# Mutating a minibinder against a bacterial GxxExxY protein

Target sequence: MSTGSLIHSEISKAIIGSAMTVLNTLKPGLSEKAYENALVIELRKRGHQVNQQKRHDVFYDGILIDTLIPDMIVDELVIADPKVKDDFTPTDQAQVIGYLAISGLKLALLLNFKHADLQWKRVVR

Starting minibinder, 67 residues: RIIYEKYADDPRAFLEFALEYAGDDAEDEFYQWYMYRNRKNGKSQEEIFEEADEELEKLVEEIEEEE

The two are predicted to dock like this:
């Protein structure tokens, strides 16, 4: 077992730290979209590339059947998915696993801004 | 988390537990344990997170050197 091989650890650390700064600045009680937009701003201030609401088309036998739009992709490598809810659910995890499968990416972060302290969960495909 | 209290004074022991039982989630478990343990130190969540990262890095290096 290798403890030094965590996937995209520097990017995930930056996302979590930026989200903590956003939550500490704005406090709980705003909309999910407000925290999403603030996180995009904070990450860009720290020098990260952020693709917000990037469209990913899903095909079956060459036919477009769906379009998936993750909230943000950081440095083209990590999906960040802001939430405002009491707790994460299996549905939240299934959604981001779907995003990872379609985008070809391997790491997503669920980020919950509901409470005074940030909650996060790493989802690896 | 009941397990957080079992290892309250031993970051190395907690990390070794997390690596065995949480696998790929071990790093996040370590951060959450460290944040819980230090939540009353008058520091922001972000400051405690940075401290946890420094401690984790140190411990990971120590474990890898022992291999």
């Amino acid at each position: 077992m290798s403890t030094g091989s965590l996937i995209h650890s520097e990017i995930s650390k930056a996302i979590i730290g930026s989200a903590m700064t956003v939550l500490n600045t704005l406090k709980p009680g705003l909309s999910e979209k407000a925290y999403e937009n603030a996180l995009v701003i904070e990450l860009r201030k720290r020098g990260h590339q952020v693709n917000q609401q990037k469209r990913h088309d899903v095909f079956y036998d060459g036919i477009l059947i769906d379009t998936l739009i993750p909230d943000m992709i950081v440095d083209e490598l990590v999906i960040a998915d802001p939430k405002v809810k009491d707790d994460f659910t299996p549905t939240d995890q299934a959604q981001v696993i779907g995003y990872l499968a379609i985008s070809g990416l391997k790491l997503a972060l669920l980020l919950n801004f509901k409470h005074a302290d940030l909650q996060w969960k790493r989802v690896v495909r | 988390r009941i397990i957080y209290e079992k290892y309250a004074d031993d970051p190395r022991a907690f990390l070794e537990f997390a690596l065995e039982y949480a696998g790929d989630d071990a790093e996040d478990e370590f951060y959450q344990w460290y944040m819980y343990r230090n939540r009353k130190n008058g520091k922001s969540q972000e400051e405690i997170f940075e401290e946890a990262d420094e401690e984790l890095e140190k411990l990971v290096e120590e474990i890898e050197e022992e291999e």

The target site spans the N-terminal tail, a helix face from Ser9 to Asn24, loop residues Asp117 and Leu118, and strand residues Trp120, Arg122 and Val124. All structures and binding effects here are computed, and only experiments could confirm them. The starting design is the first running best.

## 1. E64D

Is the E64D mutant predicted to be the better binder?

Result: No, predicted comparable. The mutation shortens an acidic side chain in binder helix 4. Neither version docks convincingly, so there are no contacts to compare.

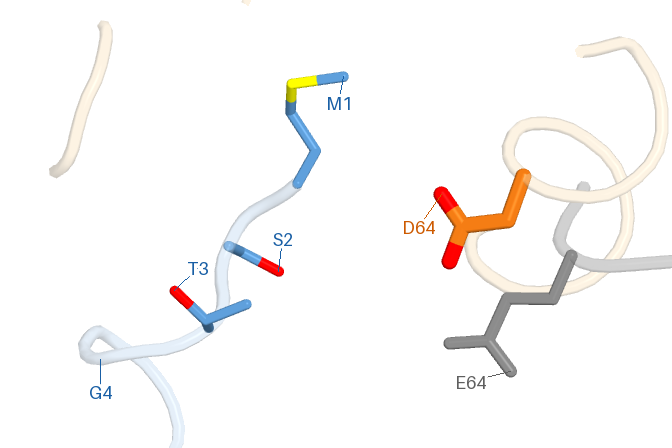
E64D near target Met1 to Gly4, with the old side chain gray, the new one orange and target residues blue. Here and below, any dashes link polar atoms that lie close in one sampled model; the discussion ignores those that don't recur across predictions.

## 2. L19F, V60I, E67Y

What is the net effect of L19F, V60I and E67Y?

Result: No net effect is predicted. Larger side chains in binder helix 2, helix 4 and the tail leave the binding position uncertain.

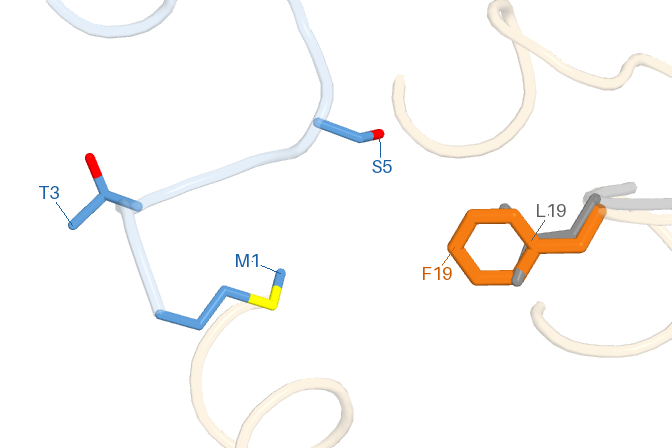
L19F with target Met1, Thr3 and Ser5.

## 3. F49I, V60N

Do F49I and V60N tend to improve or spoil binding?

Result: They tend to spoil predicted binding. Binder helix 4 loses an aromatic ring and gains a polar amide, but neither design docks reliably enough to show which matters.

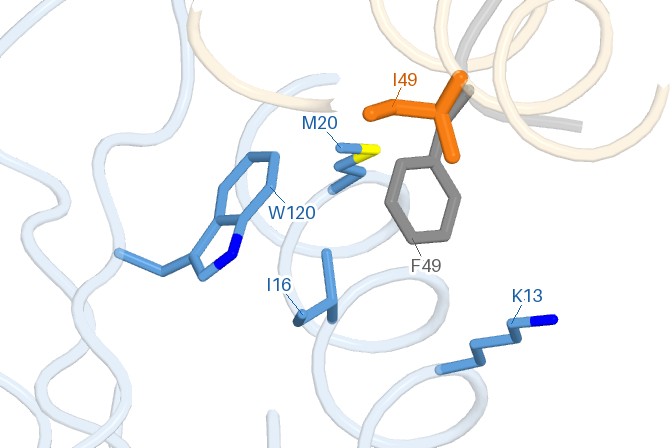
F49I with target Lys13, Ile16, Met20 and Trp120.

## 4. I48L

Is I48L predicted to bind better?

Result: Yes, predicted better, and it becomes the running best. The binder now has a credible pose, although Leu48 in helix 4 makes no lasting target contact. Leucine favors helices more than isoleucine does, so it may help through the fold.

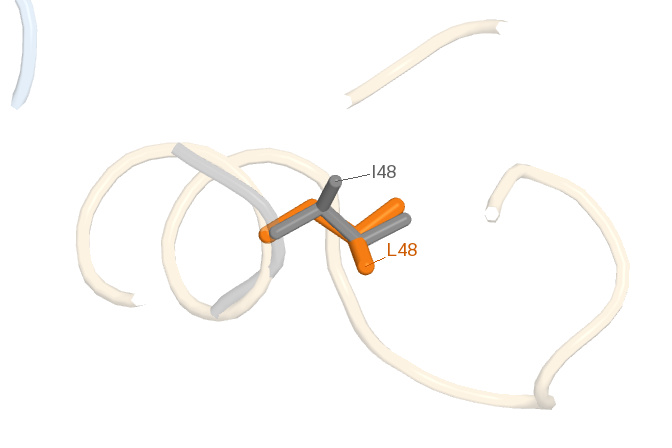
I48L, with no target residue close enough to draw.

## 5. Q45S

What does Q45S do to binding overall?

Result: A predicted net loss. Gln45 in binder helix 4 lies against target Met20, Asp117 and Leu118 and hydrogen-bonds to the Leu118 backbone. Serine is probably too short to do the same, and the pose becomes uncertain.

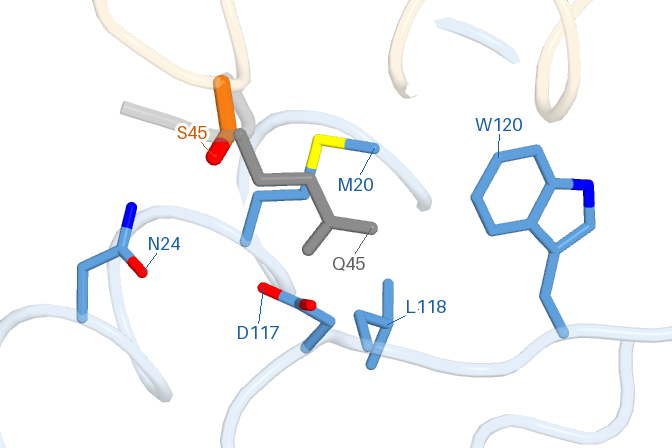
Q45S with target Met20, Asp117 and Leu118.

## 6. Y36W, F49Y, D53Q

Do Y36W, F49Y and D53Q help or harm?

Result: They harm predicted binding. In binder helix 4, Tyr49 keeps phenylalanine's contacts with target Ile16, Met20 and Trp120 but loses Lys13. Gln53 still touches Lys13, without aspartate's salt bridge. Position 36 in helix 3 stays off the interface. The loss cannot be assigned to one mutation.

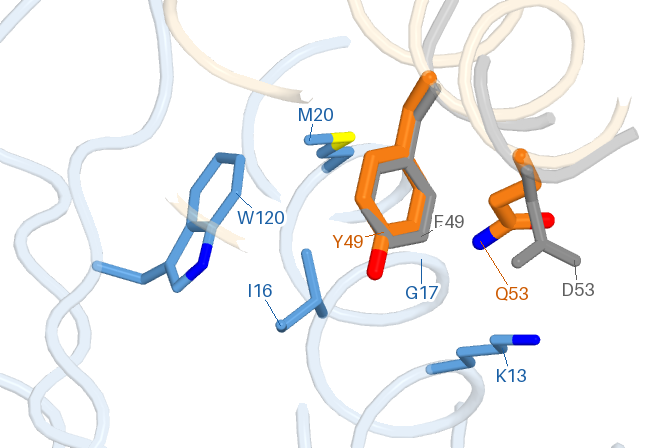
F49Y and D53Q with target Lys13, Ile16, Met20 and Trp120.

## 7. Y31L, Q32M

Is the mutant with Y31L and Q32M expected to bind better?

Result: No, predicted comparable. In binder helix 3, Tyr31 rests on target Trp120, which Leu31 only grazes. Met32 touches that ring as glutamine does. Binder Met35 loses Trp120 while Val60 gains target Thr3, perhaps balancing the changes.

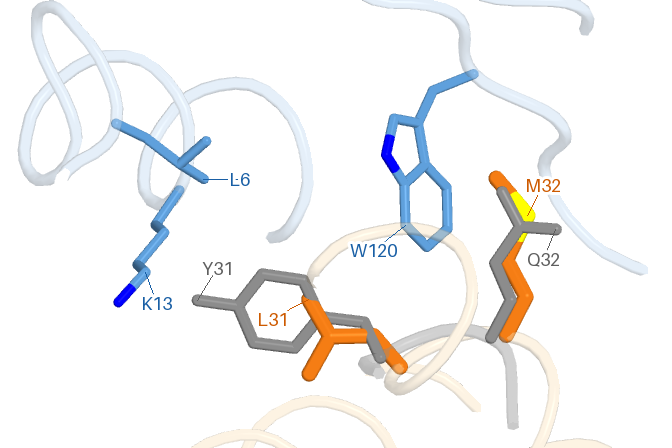
Y31L and Q32M with target Leu6, Lys13 and Trp120.

## 8. D53T, I63T

What is the net effect of D53T and I63T?

Result: A predicted loss, with no dependable pose. Threonine cannot form binder Asp53's salt bridge to target Lys13, while Ile63 only brushes target Met1 to begin with. Two beta-branched threonines may also weaken helix 4.

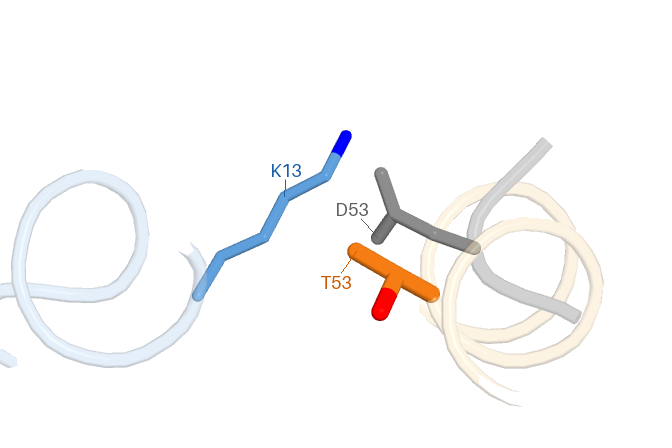
D53T with target Lys13.

## 9. E67D

Does E67D improve or spoil binding?

Result: It seems to do neither in the prediction. The binder's last residue gives up a faint contact with target Met1, and binder Met35 leaves target Met20, at no apparent cost.

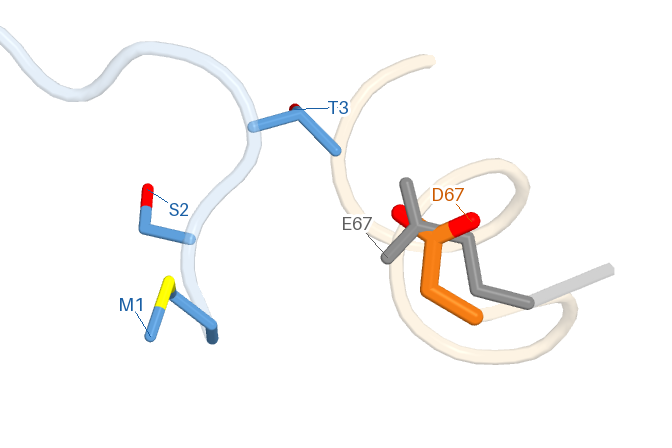
E67D with target Met1, Ser2 and Thr3.

## 10. E27Q

Is E27Q predicted to be the better binder?

Result: Yes, predicted far better, and it becomes the running best. Glu27 in binder helix 3 touches target Leu6. Gln27 instead lies against Ser9 and Arg122 and hydrogen-bonds to Ser12 and the Ser9 backbone. An amide can donate hydrogen bonds where a carboxylate cannot, which plausibly explains the gain. Binder Leu19, Gly23 and Asp24 also pick up target Leu6, Ser5 and Val124, respectively.

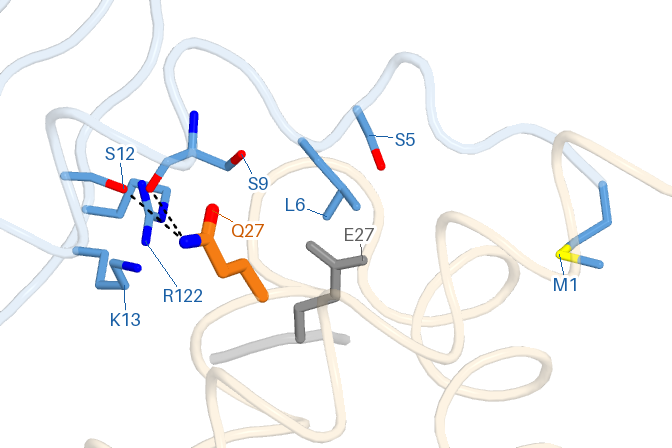
E27Q with target Leu6, Ser9, Ser12 and Arg122.

## 11. Q32M, F49Y

How does binding change with Q32M and F49Y?

Result: A large net loss is predicted. In the running best, Gln32 touches target Trp120, and Phe49 covers target Lys13, Ile16, Gly17 and Met20. The mutant has no reliable pose, so contacts cannot explain why these modest swaps cost so much.

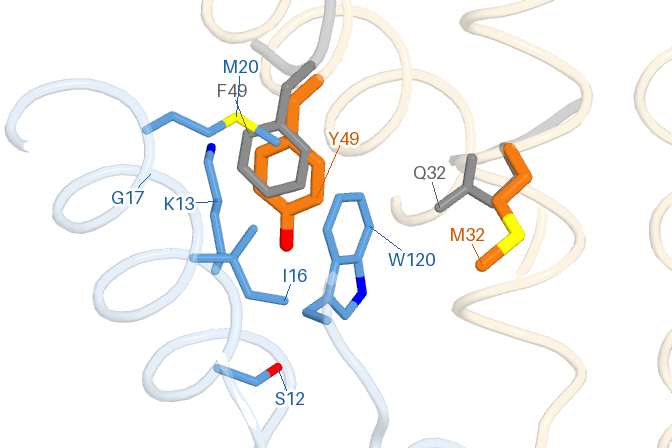
F49Y and Q32M with target Lys13, Ile16, Met20 and Trp120.

## 12. M35V, F49Y, D53Q

Do M35V, F49Y and D53Q tend to improve or spoil binding?

Result: They improve predicted binding, and all three carry forward. The shorter Val35 in binder helix 3 withdraws from target Trp120, while Tyr49 reaches it and leaves Gly17. Gln53 touches target Lys13 without a salt bridge. Binder Glu46 gains a hydrogen bond to target Asn24, though Gln27 loses its bonds to the serines. Valine may make room for tyrosine, but no mutant tests this alone.

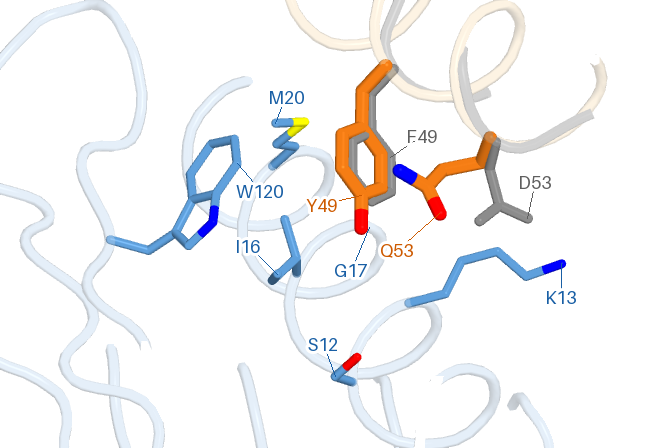
F49Y and D53Q with target Lys13, Ile16, Met20 and Trp120.

## 13. F17W, Q32M

Are F17W and Q32M predicted to give a better binder?

Result: Yes, predicted better, and this is the new running best. Neither position, in binder helices 2 and 3, holds a target contact before or after. Yet Gln27 returns from target Leu6 to Ser9, Ser12 and Arg122, suggesting an indirect effect through helix packing.

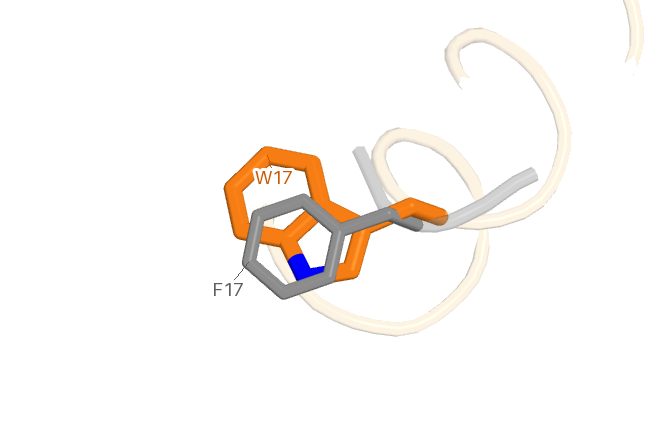
F17W, with no target residue near enough to show.

## 14. Y31L, S44P, E57D

What is the net effect of Y31L, S44P and E57D?

Result: A large predicted loss, and the pose becomes uncertain. The mutations remove binder Tyr31's ring from target Trp120, put a rigid proline in the loop before helix 4, and shorten Glu57, which pairs with target Lys13. Any could contribute.

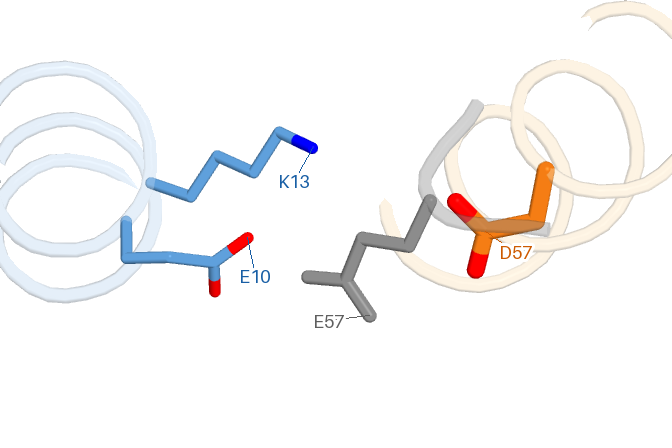
E57D with target Glu10 and Lys13.

## 15. Y36W, E57D

Do Y36W and E57D help or hurt?

Result: They hurt predicted binding. Binder Asp57 keeps the salt bridge to target Lys13 and stays near the like-charged Glu10, but loses glutamate's packing against the lysine. Trp36 makes no lasting target contact, and Gln27 loses its bond to target Ser12. Either mutation could be responsible.

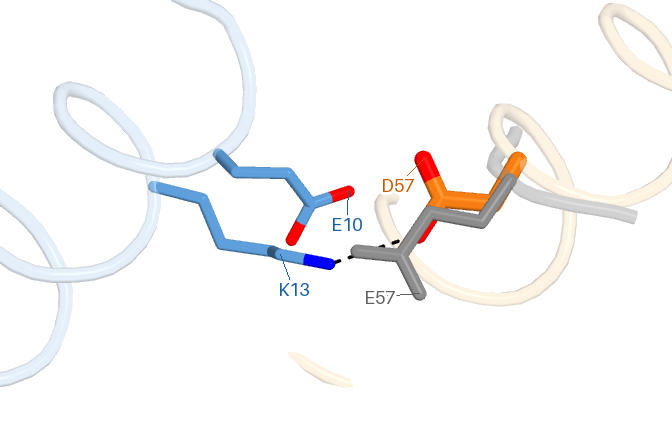
E57D beside target Glu10 and Lys13.

## 16. V60E

Is V60E predicted to bind better?

Result: No, predicted worse. Position 60 in binder helix 4 touches target Thr3 either way, but binder Gly23 and Gln27 lose hydrogen bonds to target Ser5 and Ser9, and Tyr49 leaves Lys13. A charge at this nonpolar position may unsettle the wider interface.

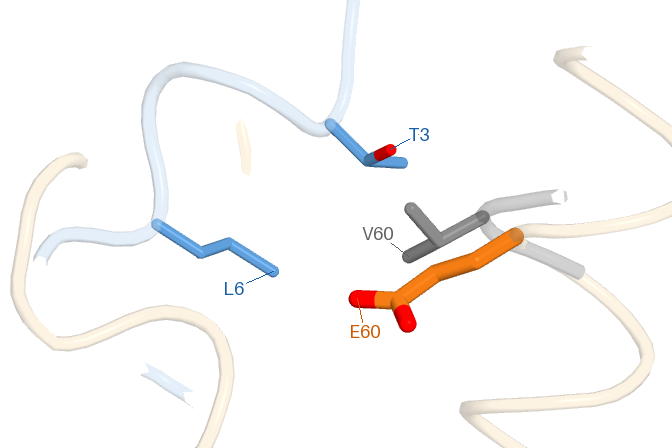
V60E with target Thr3 and Leu6.

## 17. Y31L, S44P

What do Y31L and S44P do to binding overall?

Result: A large net loss is predicted, even without E57D. Binder Leu31 hardly reaches target Trp120, and Met32 moves onto it. The binder shifts, and its Glu16 and Leu19 lose contacts with the target's N-terminal tail. Pro44 has no steady target contact but may distort its loop. Since Y31L is tolerated in mutant 7, proline is a suspect, though the backgrounds differ.

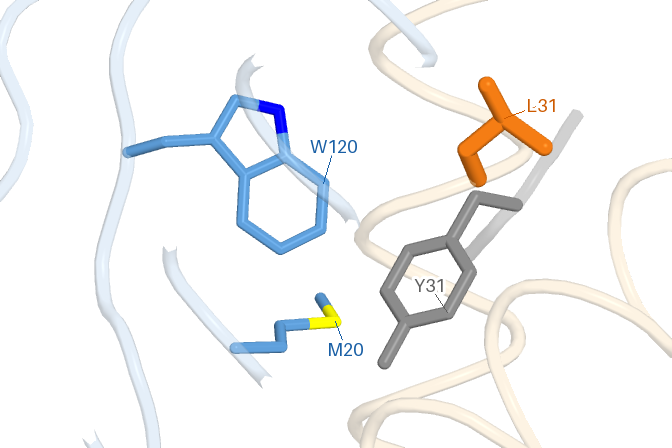
Y31L with target Met20 and Trp120.

## What the target wants

The overall best is mutant 13, carrying F17W, E27Q, Q32M, M35V, I48L, F49Y and D53Q. It has a confidently modelled interface and is predicted to bind far better than the start.

Final sequence: RIIYEKYADDPRAFLEWALEYAGDDAQDEFYMWYVYRNRKNGKSQEELYEEAQEELEKLVEEIEEEE

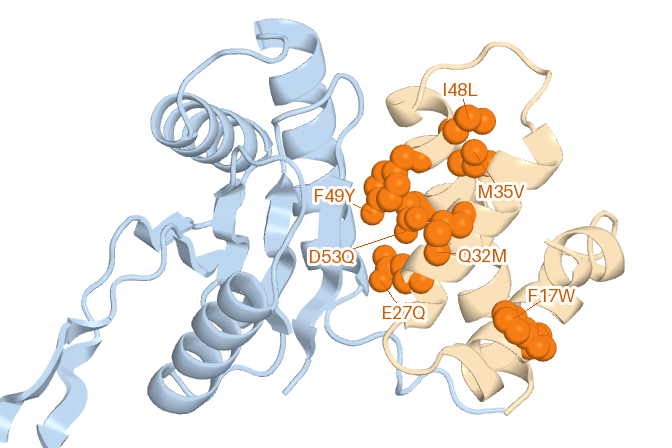
The final complex, with the target pale blue, the binder pale orange and mutated side chains as orange spheres.

The predictions favor a neutral amide at binder position 27 for target Ser9 and Ser12, and glutamine at 45 to reach the Leu118 backbone. Leucine at 48 seems to help indirectly.

The best model also places aromatic rings at binder positions 31 and 49 against target Trp120, with Tyr49 covering Ile16 and Met20. Binder Asp28 hydrogen-bonds to Trp120 and pairs with Arg122, Glu46 bonds to Thr21 and Asn24, and Gln53 and Glu57 meet Lys13. Nonpolar Leu19, Val60 and Ile63 hold the target's N-terminal tail.

The predictions argue against serine at binder position 45 and glutamate at 27 or 60. Y36W, S44P and E57D appear only in losing combinations, so their individual costs are uncertain. F49Y, D53Q and Q32M appear in both gains and losses, and are best judged together with the residues around them.